An antibody Fv modelled against lactoylglutathione lyase

The target was lactoylglutathione lyase from Bacteroidota, possibly one domain of it: MNMKIEHIGIWVDDLEKMRNFYLTYFNFECSEKYKNLKNGFTSYFLKFGTCVTRLELMNRPDILDEPSKRGFNKGIAHFAISIGGTEAVDLLTERFRNDGFTIASEPRTTGDGYYESVVLDPEGNYLEISA

The starting Fv, numbered sequentially along each chain, was: VH: QVQLVQSGAEVKKPGSSVKVSCKASGGTSSTDNTSWVRQAPGQGLEWMGRIAQLFDIINYAQKFQGRVTITADKSTSTAYMELSSLRSEDTAVYYCARSVSLERESLAYYQMGVWGQGTAVTVSS VL: DIQMTQSPSSLSASVGDRVTITCRASQSISYLLSWYQQKPGKAPKLLIYARSNLFSGVPSRFSGSGSGTDFTLTITSLQPEDFATYYCQQRITTTYTFGQGTKVEIK

The two are predicted to dock like this:
């Protein structure tokens, strides 16, 4: 009955830059940094205060990078963050544009009724910003 | 009130470089975005590139890729544009323009609303 | 890069006239178009952003409209201070292209 998505993990190349990105634009709370000295793994967990689902940002030196395939590979295409309204979506999208990030999809109402935009994070991952 | 003050006029020879500065005063924000725009005599405005300082994202117009370098120094609130391999057709007035801070709760928040006075650069042999 | 084409290149008008300037993009720019005014020897001034929003301090006789590829700047009652060159600019991509300009001159 109480199943939930506990977290989603994202391999990142620059852990501190990616942490800074998500903390800058969203009201995430951030865990202490975890380190595994044996294999060089480092990570942060990010969550919203009342939410149970966490985002894990992870780094390890041996992880392969295939950036030209992101968003259109089979597997995870994107994840979405709900930010509480259509005006908030518009405002945040323009903030991202001003700060130099790629807007992959302009704010619009989707065919299934969601108001959203899509931006690329600093490492080219697809992030939906939804009302 | 934010003001942008640019460095003074320069006369340069073909093949050399010029570096123009643009200093912000009267207010600062790390989210600011500085664009560089030039205007040759009798011609229109030509966007050259910009730096978005929060994550150090820099974009150049394709025409200037490889010749222009845009940088910023947050400690002095100064942005720089350097154009190399100068030619006579680079003779122009060079402007910086900056976006307005997000402190306002309006849709005006990210426009090129503040402009420097311009820097005349003359390239002649 | 997205090309922006203004029409006309110049026009002559009298104080009190209604003036219309158009701007066409080579591909859709949604609503992300700005208009600037420039007087000789001066830096440009932002008039309108995001198609139709007046920037701070801009008189209400200025208005913008359009979408997609076709946009219009309208001055409903031209004043002596409005004789200037006007530029459109797209802001949808990471390279902010200007139109070639439209000079508004006194008749």
């Amino acid at each position: 009955m109480n199943m939930k998505i506990e977290h989603i993990g994202i391999w990142v190349d620059d852990l501190e830059k990616m942490r800074n990105f998500y903390l800058t634009y969203f009201n995430f709370e951030c865990s202490e940094k975890y380190k595994n000295l044996k294999n060089g793994f480092t990570s942060y967990f990010l969550k919203f205060g009342t939410c149970v689902t966490r985002l894990e940002l992870m780094n390890r030196p041996d992880i392969l990078d295939e950036p030209s395939k992101r968003g259109f590979n089979k597997g995870i295409a994107h994840f979405a963050i709900s930010i509480g309204g259509t005006e908030a979506v518009d405002l945040l999208t323009e903030r991202f544009r001003n700060d130099g990030f790629t807007i992959a999809s302009e704010p619009r109402t989707t065919g299934d009724g969601y108001y959203e935009s899509v931006v690329l994070d600093p490492e080219g991952n697809y992030l939906e910003i939804s009302a | 009130q934010v003001q942008l003050v640019q460095s003074g006029a320069e006369v340069k020879k073909p093949g050399s470089s010029v570096k123009v500065s643009c200093k912000a005063s009267g207010g600062t924000s790390s989210t600011d975005n500085t664009s560089w725009v030039r205007q040759a005599p009798g011609q229109g405005l030509e966007w050259m590139g910009r730096i978005a300082q929060l994550f150090d994202i820099i974009n150049y117009a394709q025409k200037f890729q490889g010749r222009v370098t845009i940088t910023a120094d947050k400690s002095t609130s100064t942005a720089y544009m350097e154009l190399s391999s100068l030619r006579s057709e680079d003779t122009a007035v060079y402007y910086c323009a900056r976006s307005v801070s997000l402190e306002r709760e309006s849709l005006a928040y990210y426009q090129m609303g503040v402009w420097g006075q311009g820097t005349a650069v003359t390239v002649s042999s | 890069d997205i090309q922006m084409t203004q029409s006309p290149s110049s026009l002559s008008a009298s104080v009190g006239d209604r003036v219309t300037i158009t701007c066409r993009a080579s591909q859709s720019i949604s609503y992300l178009l700005s208009w600037y005014q420039q007087k000789p020897g001066k830096a440009p001034k932002l008039l309108i952003y995001a198609r139709s929003n007046l920037f701070s301090g801009v008189p209400s006789r200025f208005s913008g409209s359009g979408s997609g590829t076709d946009f219009t700047l309208t001055i409903t009652s031209l004043q002596p201070e409005d004789f200037a060159t006007y530029y459109c600019q797209q802001r949808i991509t990471t390279t902010y292209t200007f139109g070639q300009g439209t000079k508004v001159e006194i008749k």

All structures and outcomes here were predicted by computation, and none was measured.

The first trial put glutamine in place of VL Arg91, a CDR-L3 residue that only grazed target Arg97. The predicted verdict on binding was strongly unfavorable. No reliable pose emerged, which so faint a contact did not explain, and the starting design remained the parent sequence.

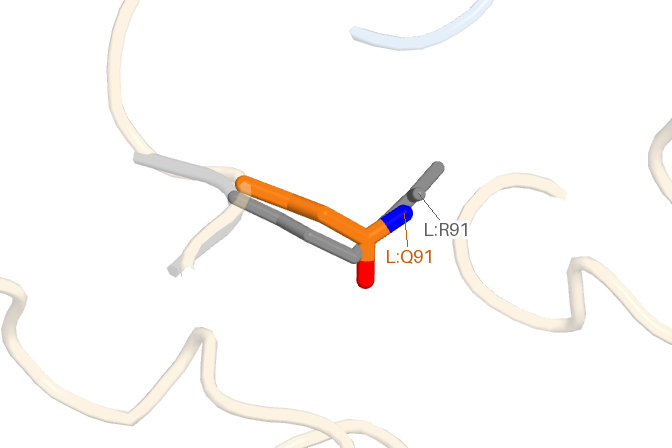
Glutamine in place of VL Arg91, overlaid on the parent pose, with the old side chain gray, the new orange, and no target residue (blue elsewhere) near enough to draw. The close-ups each come from a single predicted structure, whose polar contacts are dashed; the description keeps to bonds found in a majority of the models.

The second trial put isoleucine in place of VH Arg50 and tyrosine in place of VH Phe55, both in CDR-H2. The arginine had hydrogen-bonded to the backbone of target Asn98, and the phenylalanine had nestled among target Asn20, Phe21, Thr24, Tyr25 and Phe101. The pair was predicted to weaken the interaction greatly and was dropped. The complex could not be modelled convincingly. Losing a hydrogen-bond donor or bringing a hydroxyl into an aromatic patch could have been responsible.

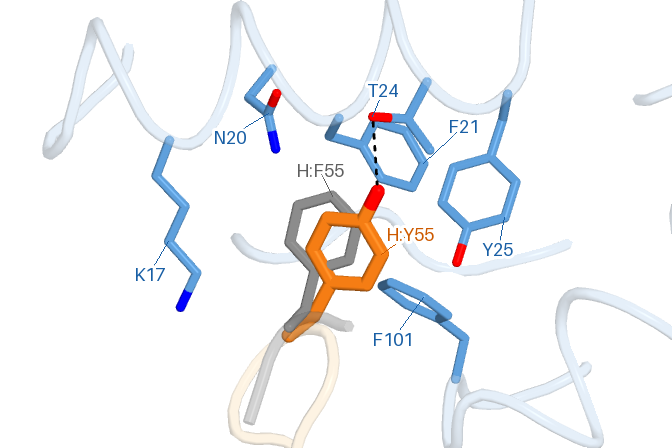
Tyrosine in place of VH Phe55, beside target Phe21, Tyr25 and Phe101.

Next came valine in place of VH Ile57, which lay against target Gly100 and Phe101. The computed outcome was a decline, and isoleucine stayed. Valine reached only Gly100, suggesting that the extra carbon was needed to meet the aromatic ring.

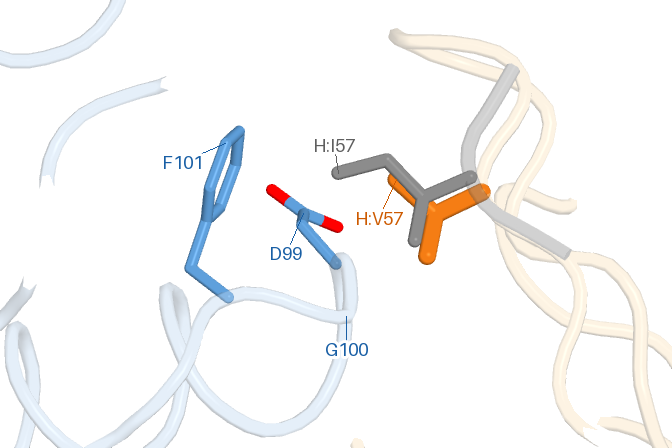
Valine in place of VH Ile57, near target Gly100 and Phe101.

In CDR-H1, the fourth trial put arginine in place of VH Thr31, which brushed target Asn98 and Asp99, and proline in place of VH Asp32, which had no lasting contact. Predicted affinity increased, and this became the parent sequence. Arg31 formed a salt bridge with target Asp99, hydrogen-bonded through its backbone to Asn98, and leaned on Arg95 despite their like charges. VH Leu54 also gained contact with target Asp99, and VH Glu105 paired with target Arg95. Pro32 made no steady contact but may have stiffened the loop, so neither substitution could take sole credit.

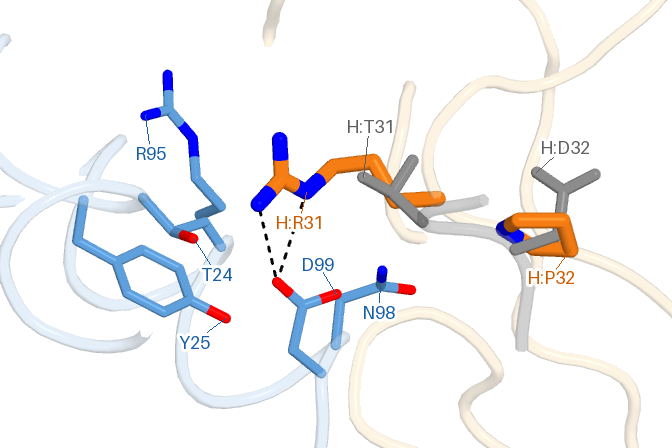
Arginine and proline in place of VH Thr31 and Asp32, with target Arg95, Asn98 and Asp99.

The fifth trial combined leucine in place of VH Phe55, in the aromatic patch, with tyrosine in place of VL Ile92, then only skimming target Arg97 and Glu106. The modelled verdict was strongly unfavorable, and both were discarded. Tyr92 remained marginal, while Leu55 retained only target Phe101. The lost ring was the likelier cause, though it was not tested alone.

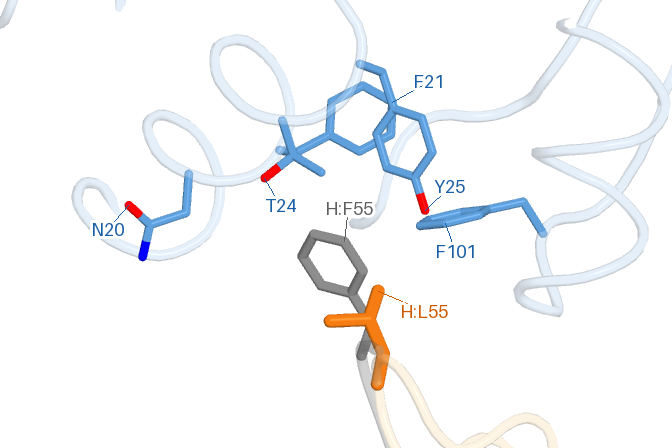
Leucine in place of VH Phe55, with target Phe21, Tyr25 and Phe101.

Serine was then tried in place of VH Ala52, whose methyl group rested on target Asp99. It weakened the predicted interaction and was not kept. Serine added a hydrogen bond to the Asp99 backbone, and VH Arg50 gained one to target Asn98, but VH Arg31 lost its backbone bond to Asn98 and its contact with target Arg95. Even a hydroxyl seemed enough to unsettle the surrounding fit.

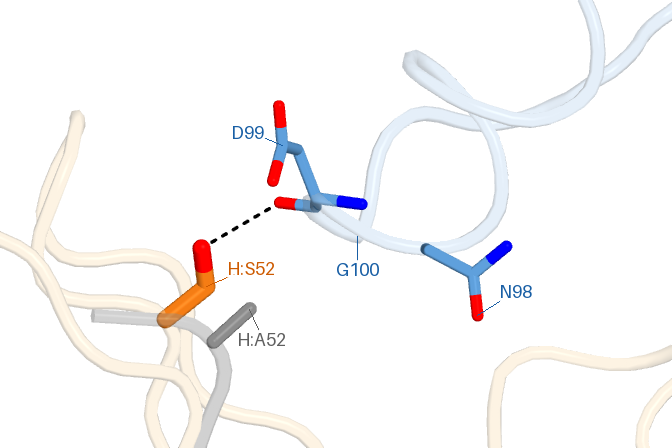
Serine in place of VH Ala52, beside target Asn98, Asp99 and Gly100.

The seventh trial put asparagine in place of VH Ser99, a CDR-H3 residue then at the margin of target Asn98. The computed outcome was an improvement, and the substitution was carried forward. Asparagine touched Asn98 just as lightly, leaving the gain unexplained by contacts.

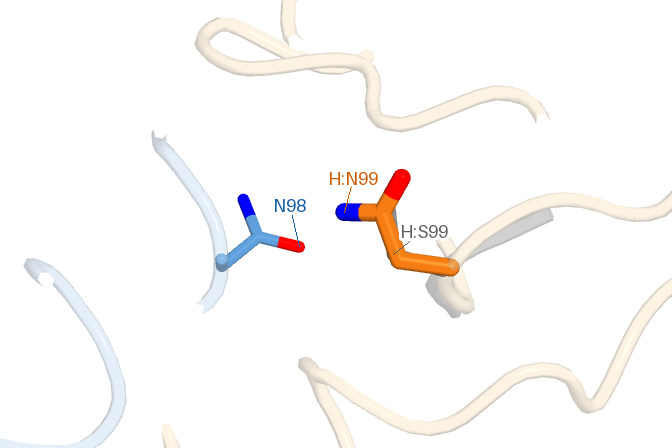
Asparagine in place of VH Ser99, near target Asn98.

On this new parent sequence, serine was again put in place of VH Ala52, still against target Asp99. Expected affinity decreased, and alanine stayed. Serine now bonded to the backbone of target Asn98. Target Arg97 gained hydrogen bonds with VH Arg50 and VL Ile92 but lost contact with VL Leu32. The added bonds perhaps failed to repay the cost of burying a hydroxyl in a close space.

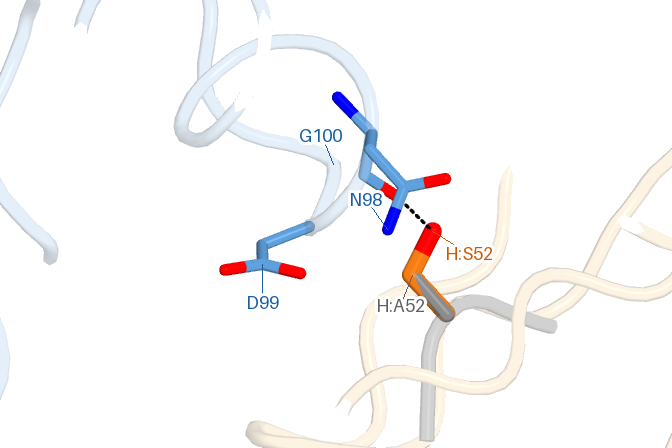
Serine in place of VH Ala52, with target Asn98, Asp99 and Gly100.

The ninth trial put histidine in place of VH Asn33, which bonded to the backbone of target Asn98, and methionine in place of VH Phe55, in the aromatic patch. The predicted verdict was strongly unfavorable, and neither was retained. Histidine kept that bond and added one to target Asp99, but VH Arg31 lost its backbone bond to Asn98, and both it and VH Leu54 stopped packing against Asp99. Methionine held the patch except for target Thr24. Crowding by histidine, the loss of a rigid ring, or both could have mattered.

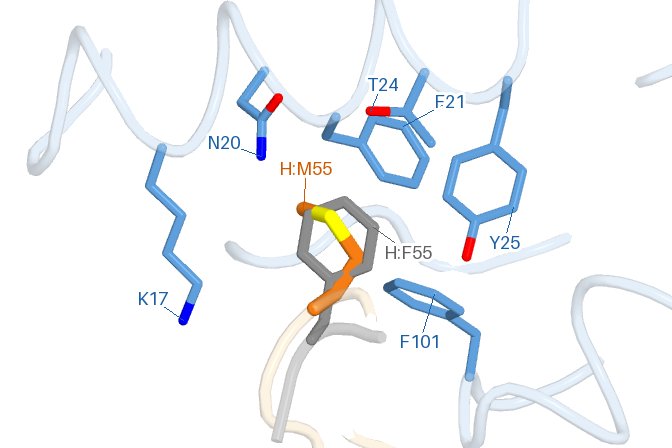
Methionine in place of VH Phe55, among target Asn20, Phe21, Tyr25 and Phe101.

Leucine was next put in place of VH Ala52, against target Asp99. It was predicted to weaken the interaction severely and was rejected. No dependable pose was found. Together with the serine results, this suggested room for little more than a methyl group.

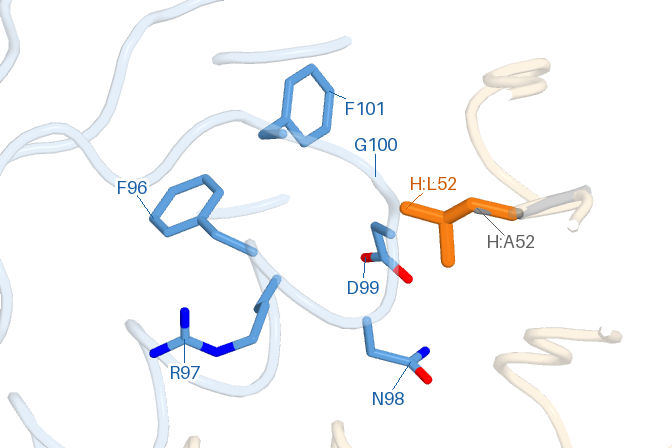
Leucine in place of VH Ala52, overlaid on the parent pose near target Asn98, Asp99 and Gly100.

The eleventh trial put phenylalanine in place of VH Tyr110, a CDR-H3 residue lying across target Glu94, Arg95 and Asn98. Predicted binding was essentially unchanged, so the parent sequence stood. Phenylalanine kept those contacts and also reached target Leu91, implying that the hydroxyl contributed little.

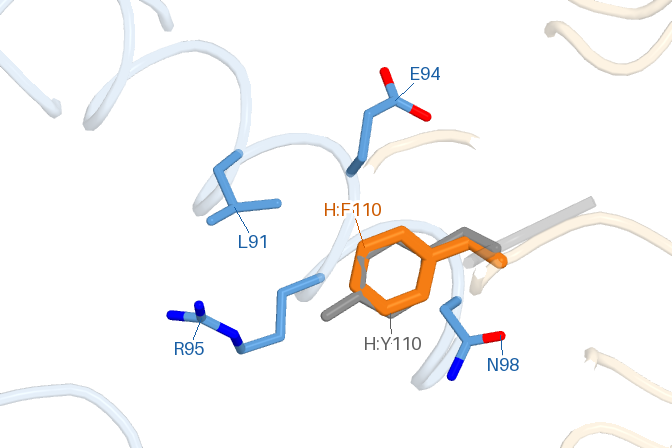
Phenylalanine in place of VH Tyr110, with target Leu91, Glu94, Arg95 and Asn98.

Arginine was then put in place of VH Leu107, which rested on target Leu91 and Glu94. Computed affinity increased, giving a new parent sequence. Arginine lay against target Asp90 and Glu94 and formed a salt bridge with the latter. VH Asn99 now bonded to target Asn98 and VH Ser106 met target Glu87, while VH Glu105 and VL Leu32 lost their contacts. A positive charge probably suited this acidic helix face, even with target Arg97 nearby.

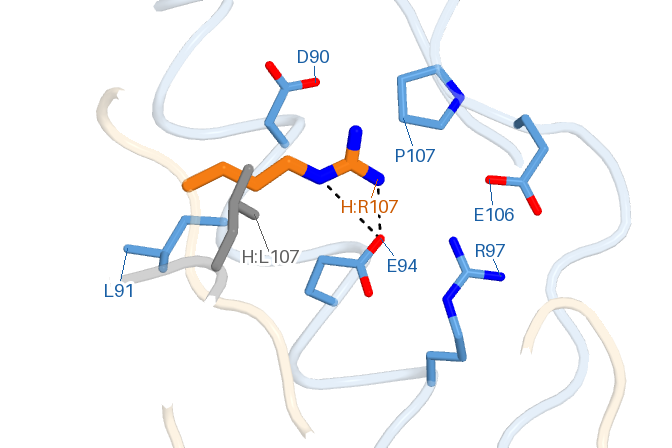
Arginine in place of VH Leu107, with target Asp90, Glu94 and Arg97.

The thirteenth trial put arginine in place of VH Tyr110, which covered target Glu94, Arg95 and Asn98. The modelled verdict was strongly unfavorable, and tyrosine stayed. Arginine merely grazed Asn98, and VH Arg31, Ser106 and Arg107 all lost contacts. A flexible, charged chain was apparently a poor replacement for a flat ring.

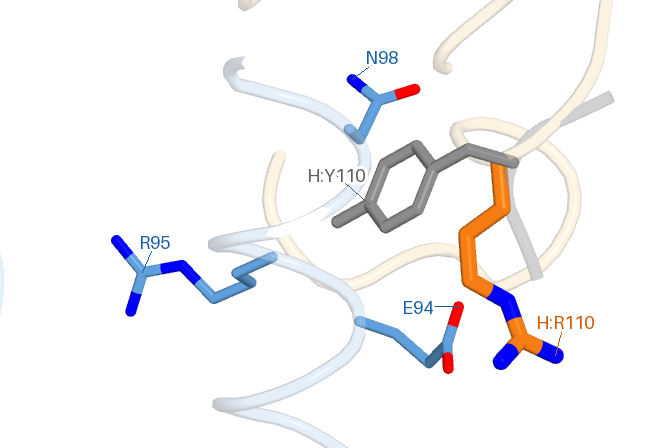
Arginine in place of VH Tyr110, near target Glu94, Arg95 and Asn98.

The following trial restored threonine in place of VH Arg31 and leucine in place of VH Arg107, residues that had paired with target Asp99 and Glu94, respectively. The reversal weakened the predicted interaction, and both arginines were kept. Threonine hydrogen-bonded to target Asn98 and leucine returned to target Leu91, but both salt bridges vanished, as did the bond from VH Asn99. This supported the value of charge pairing without separating the two positions.

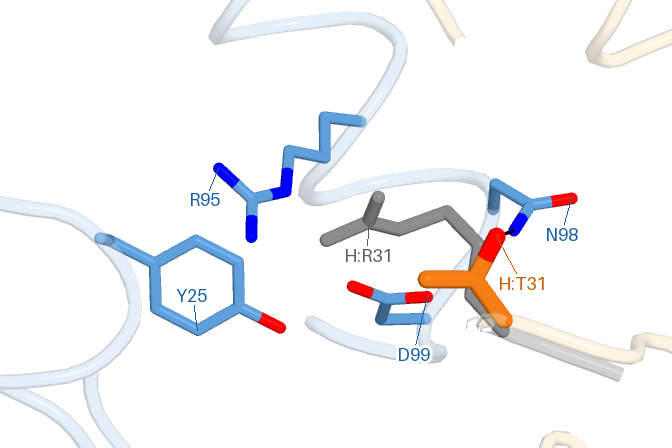
Threonine in place of VH Arg31, with target Arg95, Asn98 and Asp99.

Threonine was next tried in place of VH Asn33, which bonded to the backbone of target Asn98. The computed outcome was a decline, and asparagine stayed. Threonine bonded to both the backbone and side chain of Asn98, but VH Arg107 moved its salt bridge from target Glu94 to Asp90. The shorter side chain may have shifted how the Fv sat.

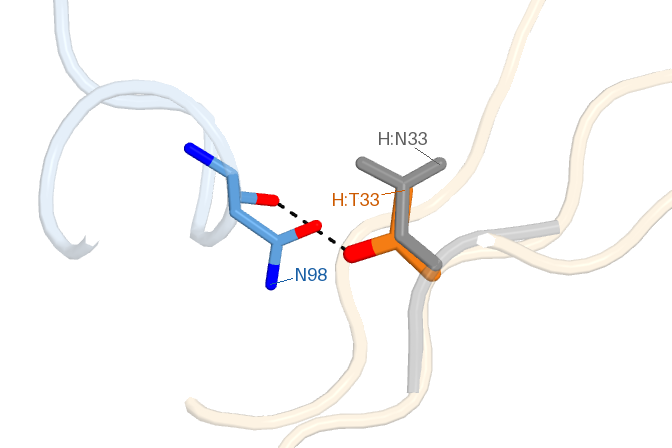
Threonine in place of VH Asn33, beside target Asn98.

The sixteenth trial put asparagine in place of VH Tyr110, over target Glu94, Arg95 and Asn98, and glutamate in place of VL Ile92, whose backbone bonded to target Arg97. Expected affinity fell sharply, and both were discarded. Asparagine hydrogen-bonded to Glu94 but left Arg95 uncovered, while glutamate lost the backbone bond and sat near the like charge of target Glu106. Either the missing ring or repulsion could have contributed.

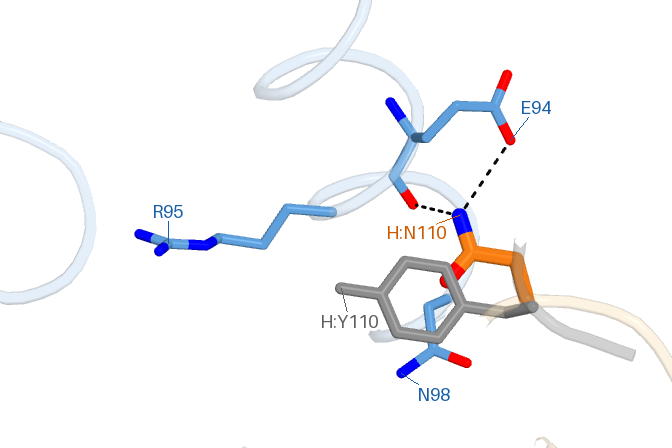
Asparagine in place of VH Tyr110, with target Glu94, Arg95 and Asn98.

The best design came from the twelfth trial and carried VH Arg31, Pro32, Asn99 and Arg107, with VL unchanged. It had a confidently modelled interface and was predicted to bind far better than the start: VH: QVQLVQSGAEVKKPGSSVKVSCKASGGTSSRPNTSWVRQAPGQGLEWMGRIAQLFDIINYAQKFQGRVTITADKSTSTAYMELSSLRSEDTAVYYCARNVSLERESRAYYQMGVWGQGTAVTVSS VL: DIQMTQSPSSLSASVGDRVTITCRASQSISYLLSWYQQKPGKAPKLLIYARSNLFSGVPSRFSGSGSGTDFTLTITSLQPEDFATYYCQQRITTTYTFGQGTKVEIK

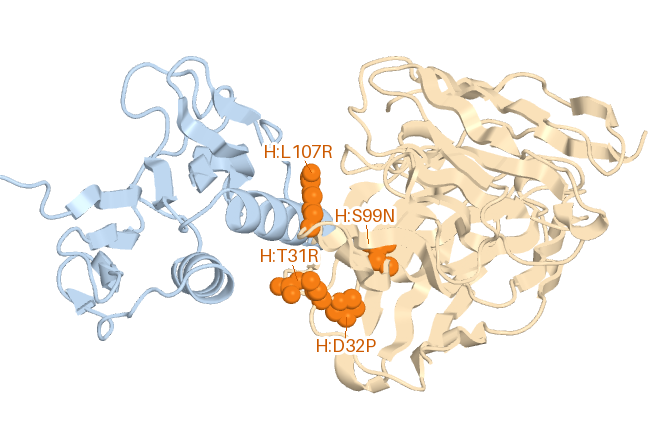
The final complex, with the target pale blue, the Fv pale orange and the substituted side chains as orange spheres.

Against this target, the predictions favored aromatic packing combined with well-placed positive charge. They favored phenylalanine at VH 55 against target Phe21, Tyr25 and Phe101, although its replacements were never tested alone, and isoleucine at VH 57 to reach Phe101. VH 110 suited either tyrosine or phenylalanine across the target helix. Arginine at VH 107 paired with target Glu94, and arginine at VH 31, introduced with Pro32, paired with target Asp99. Asparagines at VH 33 and 99 bonded to target Asn98, and alanine fitted best at VH 52.

The predictions disfavored enlarging VH Ala52, shortening VH Ile57, giving up either aromatic ring, and putting glutamine in place of VL Arg91. Designs that replaced VH Arg50 or VL Ile92 also fared poorly, though always alongside another substitution. Extra hydrogen bonds were an unreliable guide, often appearing in designs whose predicted binding declined.